Substitutions in a minibinder against a Hymenobacter copper chaperone

The binder covered a surface of the Hymenobacter copper chaperone that ran from one face of a helix, across neighboring strands with exposed nonpolar side chains, to the loops beside them. It was a 65-residue minibinder, with an N-terminal loop followed by two helices. All structures and outcomes were computed rather than measured, so every effect on binding is a prediction.

Target sequence: MPPDTPAPSPTQLIRYVLQIGNMPDNDSIGRVRELLAGLGLLVDQVGIGQAEVAVAQGTNPGPEGIRQALEGNGFRLEACTAQPG

Starting binder: NPPPESYLPSERTTRRTIRLWRRHIARLAGSGSPEDQRDARDIRRYLERWIRRVAAERAAARAAQ

Predicted structure:
Amino acid sequence: MPPDTPAPSPTQLIRYVLQIGNMPDNDSIGRVRELLAGLGLLVDQVGIGQAEVAVAQGTNPGPEGIRQALEGNGFRLEACTAQPG
Amino acid sequence: NPPPESYLPSERTTRRTIRLWRRHIARLAGSGSPEDQRDARDIRRYLERWIRRVAAERAAARAAQ
Repeated sequence: MPPDTPAPSPTQLIRYVLQIGNMPDNDSIGRVRELLAGLGLLVDQVGIGQAEVAVAQGTNPGPEGIRQALEGNGFRLEACTAQPG
Repeated sequence: NPPPESYLPSERTTRRTIRLWRRHIARLAGSGSPEDQRDARDIRRYLERWIRRVAAERAAARAAQ
């Protein structure tokens, strides 16, 4: 019996809003932007304590991959919220 | 004030990002799946908007120098 399948996501693009600790100054904005872009993310915005990014599902590092990159560079991932694209 | 140029992704990183995402778009567009083809169009639109935003931010930063 085929189950009633929920409607699929309309896109393979996922948006994350990141809350980022340990960003003391404007130089941190550039460092975070380059870090996130290096993971293959489209960085829409980076500000003190926050970033918004888009990721293609086929190259999504996931919240764990984002956390590892940030924490490996002295930042802290405080929250990662997925949004519909 | 527009952000200083140092806060923008490097040109090398920008080109790499665009190349990777165009490859994903092409893969989805060529899959034969209607869902993948719709996703390719949506992602292409998002990438085009992002490219324009980065270009505008660079232009604003240069005009402020």

Each step was made from, and compared with, the best design up to that point, called the working design. All substitutions were in the binder.

Step 1. Relative to the starting design, p.Asp39Leu with p.Trp50Tyr was predicted to disfavor complex formation. Both sat in the second helix, where Asp39 had hydrogen-bonded to the backbone of target Thr11, while Trp50 had rested on target Leu42 and bonded to the Val43 backbone. The variant could not be placed reliably on the target, so its contacts were unknown, and this step alone did not separate the substitutions.

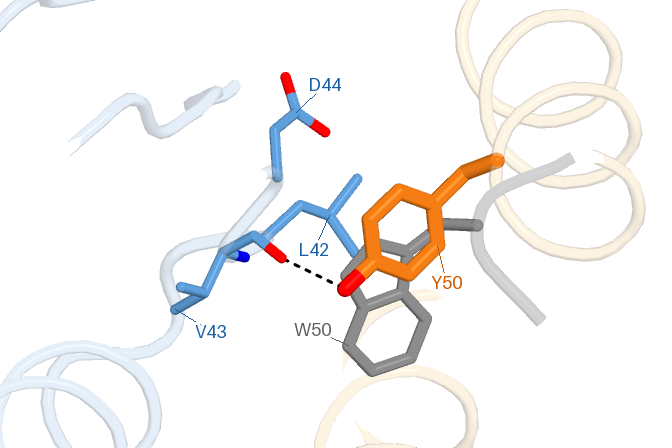
The p.Trp50Tyr site, with the old side chain gray, the new one orange, and target Leu42, Val43 and Asp44 blue. The close-ups each come from a single predicted structure, whose polar contacts are dashed; the text counts only contacts that most of the models share.

Step 2. On its own, p.Asp39Leu made the predicted interaction weaker. Aspartate had lain against target Gln12 while bonding to Thr11, and the leucine variant gave no dependable bound arrangement. Leucine is similar in size but has no hydrogen-bonding group in its side chain, which probably suited this polar loop poorly.

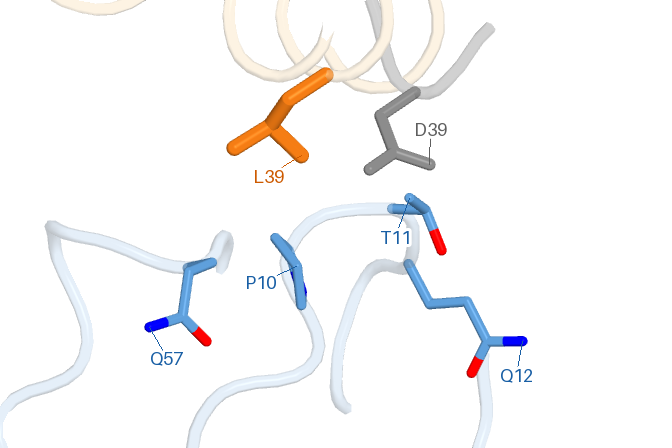
Binder p.Asp39Leu beside target Pro10, Thr11, Gln12 and Gln57.

Step 3. The p.Tyr46Glu variant was set against the working design, and its computed binding was about the same. In the second helix, tyrosine had covered target Leu13, Leu42 and Ala54 and hydrogen-bonded to Arg15 and Asp44. Glutamate kept only the Leu13 packing and brought a like charge near Asp44. New hydrogen bonds from binder Ser10 to target Glu34, and from binder Thr17 to the target Ala37 backbone, may have compensated. Tyr46 was retained.

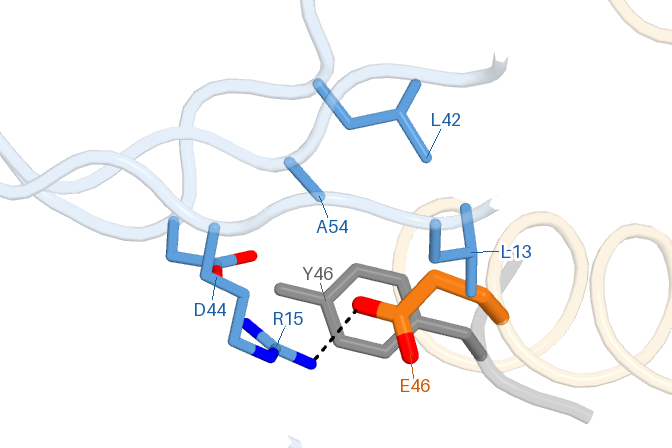
Binder p.Tyr46Glu among target Leu13, Arg15, Leu42, Asp44 and Ala54.

Step 4. In the variant carrying p.Trp21His and p.His24Tyr, predicted recognition of the target improved. Within the first helix, Trp21 had spread over target Leu13, Leu42 and Ala54 to Ala56, bonding to the Gly40 backbone. The smaller histidine touched Leu42 and Ala56 and bonded to the Ala56 backbone instead. Where His24 had only leaned on target Thr59, tyrosine also lay along Ala56 and Gly58, hydrogen-bonding to Gln12 and the Gly58 backbone. Binder Thr17 and Ile43 gained contacts too. Shifting the larger ring toward the target loops may have seated the helix better. The pair was carried forward.

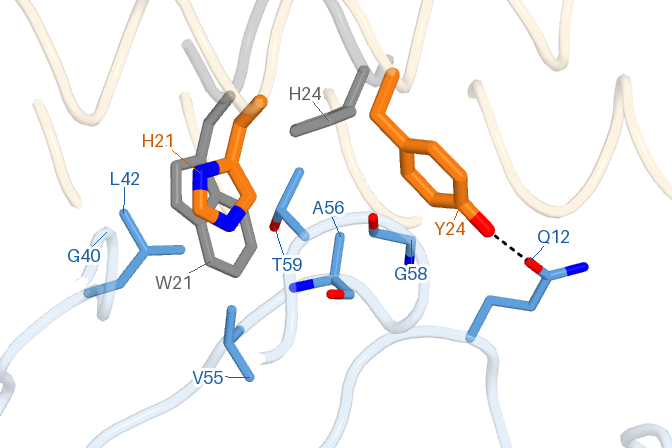
Binder p.Trp21His and p.His24Tyr with target Gln12, Leu42, Ala56, Gly58 and Thr59.

Step 5. When p.Tyr24Ser and p.Asp39Asn were introduced, the computed verdict for binding was severe impairment. Both original residues had hydrogen-bonded to target Gln12, and no trustworthy placement emerged for the variant. Serine was probably too short to replace the ring along target Ala56, Gly58 and Thr59, while asparagine removed a charge. Either could have contributed.

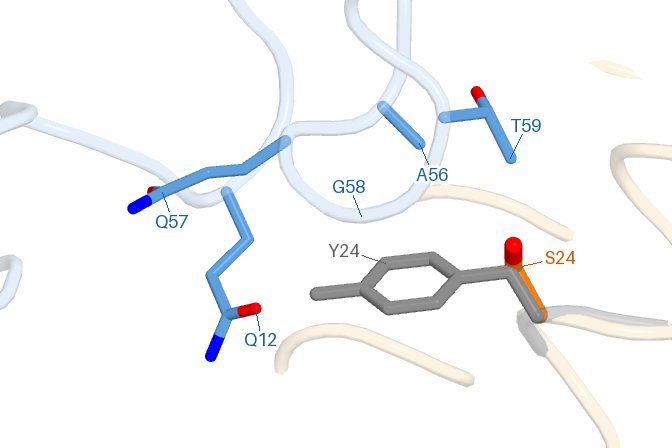
Binder p.Tyr24Ser, laid onto the earlier design's pose, near target Gln12 and Ala56 to Thr59.

Step 6. The p.Tyr46Met variant's predicted affinity decreased. Tyrosine had combined packing on target Leu13, Leu42 and Ala54 with a hydrogen bond to Asp44, whereas the methionine variant's position on the target was uncertain. Nonpolar character alone appeared insufficient here, although the tolerance of glutamate in step 3 argued against a strict need for a ring.

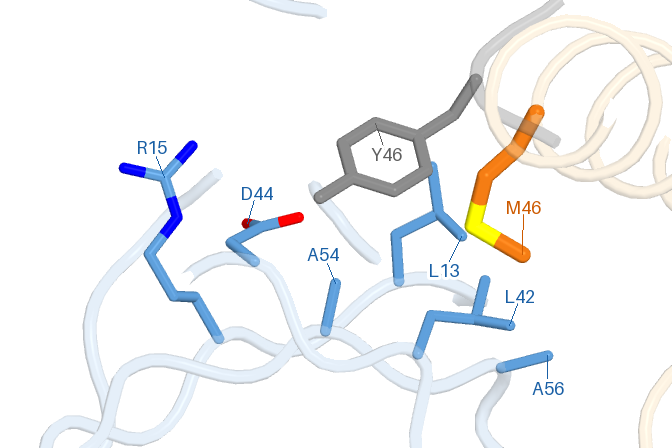
Binder p.Tyr46Met with target Leu13, Leu42, Asp44 and Ala54.

Step 7. Relative to the working design, p.Leu20Ser with p.Tyr24Phe seemed to leave modeled complex formation unaffected. Position 20, in the first helix, only grazed the target with either residue. Phenylalanine kept a ring against target Ala56 and Gly58 and touched Gln12, but lost tyrosine's hydrogen bonds. Binder Leu28 and Asp36 picked up contacts with Gln12, possibly offsetting this and losses at binder Thr13 and Arg16. Neither substitution was kept.

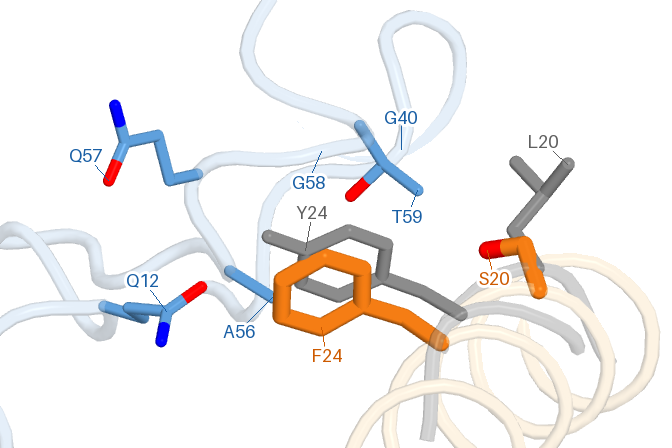
Binder p.Tyr24Phe and p.Leu20Ser near target Gln12, Gly40, Ala56, Gly58 and Thr59.

Step 8. Together, p.Pro3Ile and p.Tyr7Gln made the predicted interaction stronger. In the N-terminal loop, Ile3 brushed target Arg33, where proline had made no lasting contact. Tyr7 had lain on target Asn26 and Ile29; glutamine lay on Ile29 and Gly30 and preserved the backbone hydrogen bond to Arg33. A slimmer, flexible side chain may have fitted the target helix more easily, though this step isolated neither change. Both entered the working design.

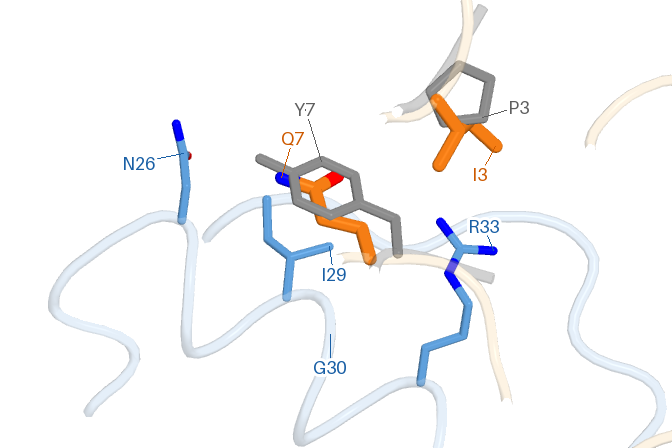
Binder p.Tyr7Gln and p.Pro3Ile beside target Asn26, Ile29, Gly30 and Arg33.

Step 9. The variant with p.Arg16Glu and p.Ile43His was set against the working design, and its predicted binding was far inferior. In the first helix, Arg16 had hydrogen-bonded to the backbone of target Gly38, but glutamate, which cannot donate to a carbonyl, found no stable partner. In the second helix, His43 kept isoleucine's contact with target Ala56 and added Leu13. Meanwhile binder His21 left Ala56 for the target Gly40 backbone. The lost arginine bond and this rearrangement were both plausible causes.

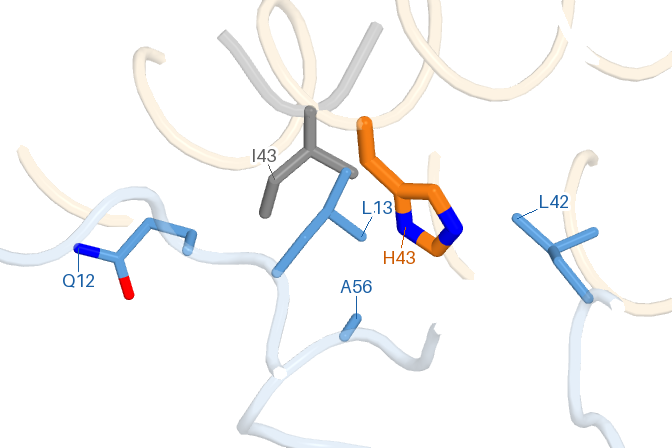
Binder p.Ile43His among target Gln12, Leu13, Leu42 and Ala56.

Step 10. With p.Pro9Trp and p.Thr17Val, modeled recognition was much poorer than in the working design. Tryptophan, in the loop, rested on target Arg33 as proline had, gaining no partner for its bulk. Valine, in the first helix, touched target Ala37, Gly40 and Leu42 but lacked threonine's hydrogen bond to the Ala37 backbone. Covering a backbone polar group without bonding to it may have been costly, as may enlarging the loop residue.

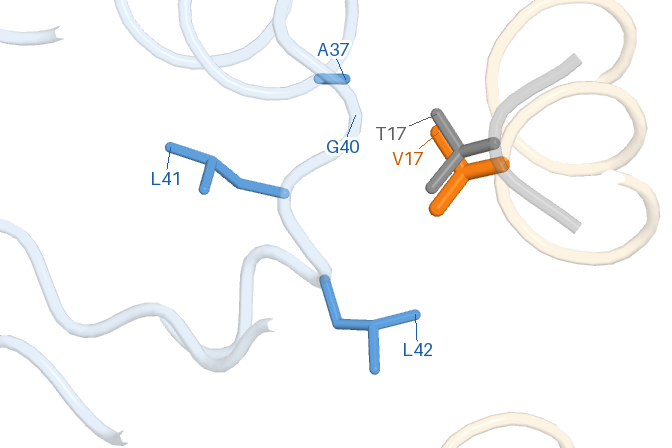
Binder p.Thr17Val with target Ala37, Gly40, Leu41 and Leu42.

Step 11. When p.Leu8Phe and p.Tyr24Phe were introduced, the prediction for binding was essentially no change. Loop position 8 stayed at the fringe, near target Arg33. As in step 7, Phe24 packed against target Gln12, Ala56 and Gly58 without hydrogen bonds, and binder Asp36 bonded to Gln12. This suggested that the ring mattered more than its hydroxyl. The working design stood.

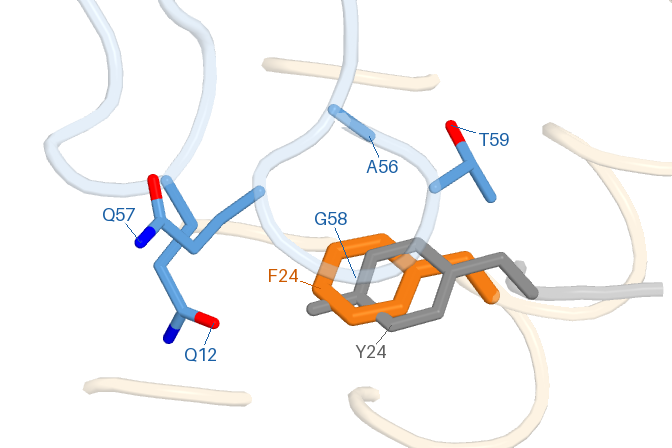
Binder p.Tyr24Phe beside target Gln12 and Ala56 to Thr59.

Step 12. With p.Arg16Leu and p.Trp50Lys, expected affinity fell sharply. Leucine lost arginine's bond to the target Gly38 backbone. Lysine retained the bond to the target Val43 backbone and formed a salt bridge with Asp44, but gave up tryptophan's cover of Leu42. Binder Arg53 lost its own bridge to Asp44, so the new ion pair apparently just replaced an old one. Binder His21 also came away from target Ala56.

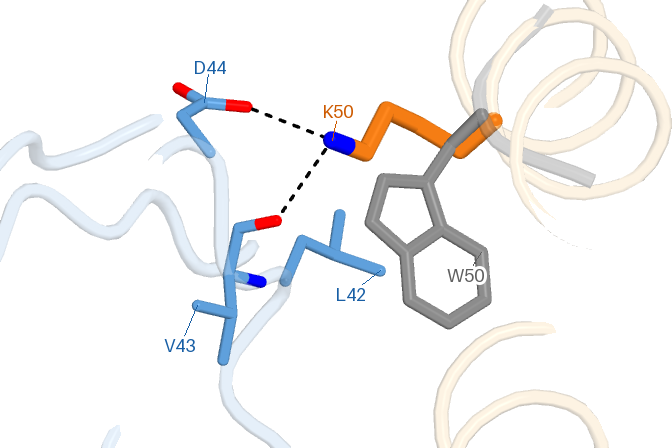
Binder p.Trp50Lys with target Leu42, Val43 and Asp44.

Step 13. Restoring two starting residues, through p.Ile3Pro and p.His21Trp, seemed to disfavor complex formation in the models. Proline lost only a glancing contact with target Arg33. Tryptophan regained its broad footprint on the target strands and its Gly40 backbone bond, but binder Thr17 lost target Ala37 and Gly40. The larger ring may have displaced its neighbor, although a contribution from position 3 could not be excluded.

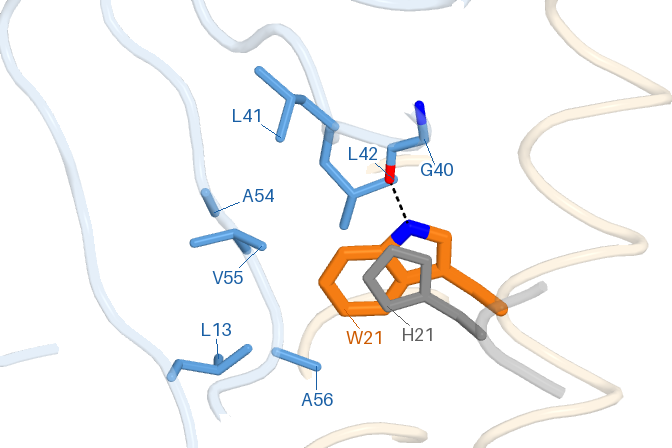
Binder p.His21Trp among target Leu13, Gly40, Leu42 and Ala54 to Ala56.

Step 14. Relative to the working design, p.Pro9Ala made the predicted interaction much stronger. Alanine lay against target Arg33 just as proline had. Elsewhere, binder Asp36 gained a hydrogen bond to target Gln12, and binder Gln7 lost its contact with target Gly30. These shifts did not readily explain so large a gain; removing proline's backbone restraint may have let the loop settle better. Ala9 was carried forward.

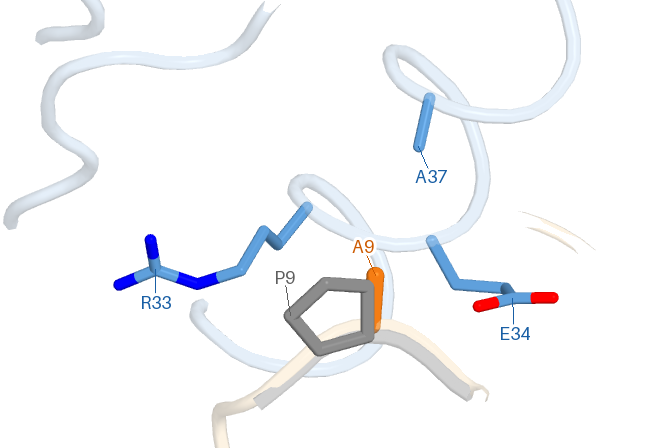
Binder p.Pro9Ala beside target Arg33, Glu34 and Ala37.

Step 15. The variant with p.Ser6Lys and p.Asp42Glu was compared with the working design, and its computed binding was far inferior. Ser6, in the loop, had skimmed target Gly30, and Asp42, in the second helix, had rested on target Pro10. Neither longer replacement held a contact. Binder Gln7 and Ala9 also lost their hold on target Ile29 and Arg33, suggesting that release of the loop outweighed a new contact between binder Ile43 and target Leu13.

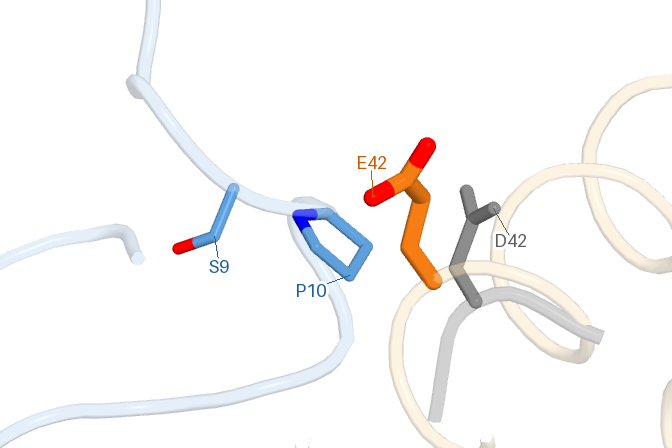
Binder p.Asp42Glu near target Ser9 and Pro10.

Step 16. The p.Gln7Tyr variant's predicted affinity decreased. Tyrosine kept the contacts with target Ile29 and Arg33 and added packing and a hydrogen bond at Asn26, while distant binder Asp36 lost its bond to target Gln12. The local contacts did not explain the decline, but this single reversal supported glutamine at position 7.

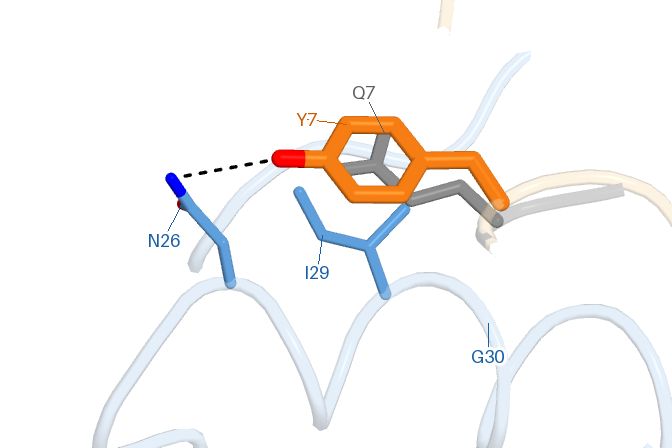
Binder p.Gln7Tyr beside target Asn26, Ile29 and Gly30.

The best design overall came from step 14 and carried p.Pro3Ile, p.Tyr7Gln, p.Pro9Ala, p.Trp21His and p.His24Tyr. Its interface was modeled with confidence, and it was predicted to bind far better than the start.

Final binder: NPIPESQLASERTTRRTIRLHRRYIARLAGSGSPEDQRDARDIRRYLERWIRRVAAERAAARAAQ

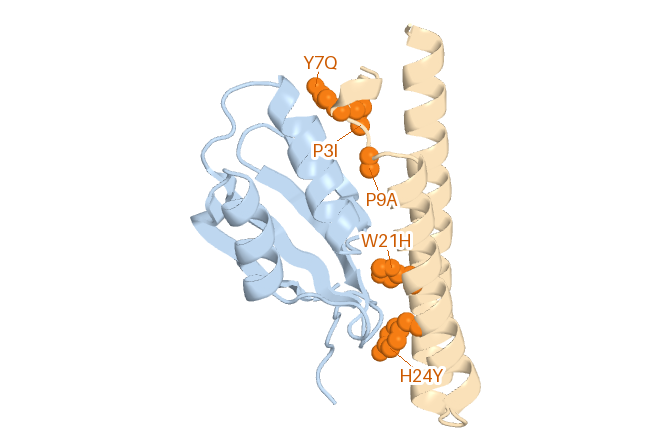
The whole final complex, with the target pale blue, the binder pale orange and side chains that differ from the start as orange spheres.

Along the target helix, the predictions favored modest side chains in the binder loop: glutamine over tyrosine at 7 and, especially, alanine over proline at 9. Binder Ser10 and Thr13 supplied hydrogen bonds to target Glu34, while binder Arg16 and Thr17 bonded to the backbone at that helix's end. Every variant replacing Arg16 or Thr17 fared far worse, though always alongside another substitution.

Across the target strands and loops, the predictions favored histidine at binder position 21 paired with tyrosine or phenylalanine at 24, and aspartate at 39 facing target Thr11 and Gln12. Binder Tyr46, Leu47 and Trp50 covered target Leu42, and binder Arg53 paired with target Asp44. Position 46 tolerated glutamate, but methionine there and leucine at 39 were choices to avoid. Paired substitutions also cautioned against serine at 24, histidine at 43, lysine at 50, tryptophan at 9 or 21, and lysine at 6 with glutamate at 42. A side chain that touched more of the target did not reliably improve predicted binding.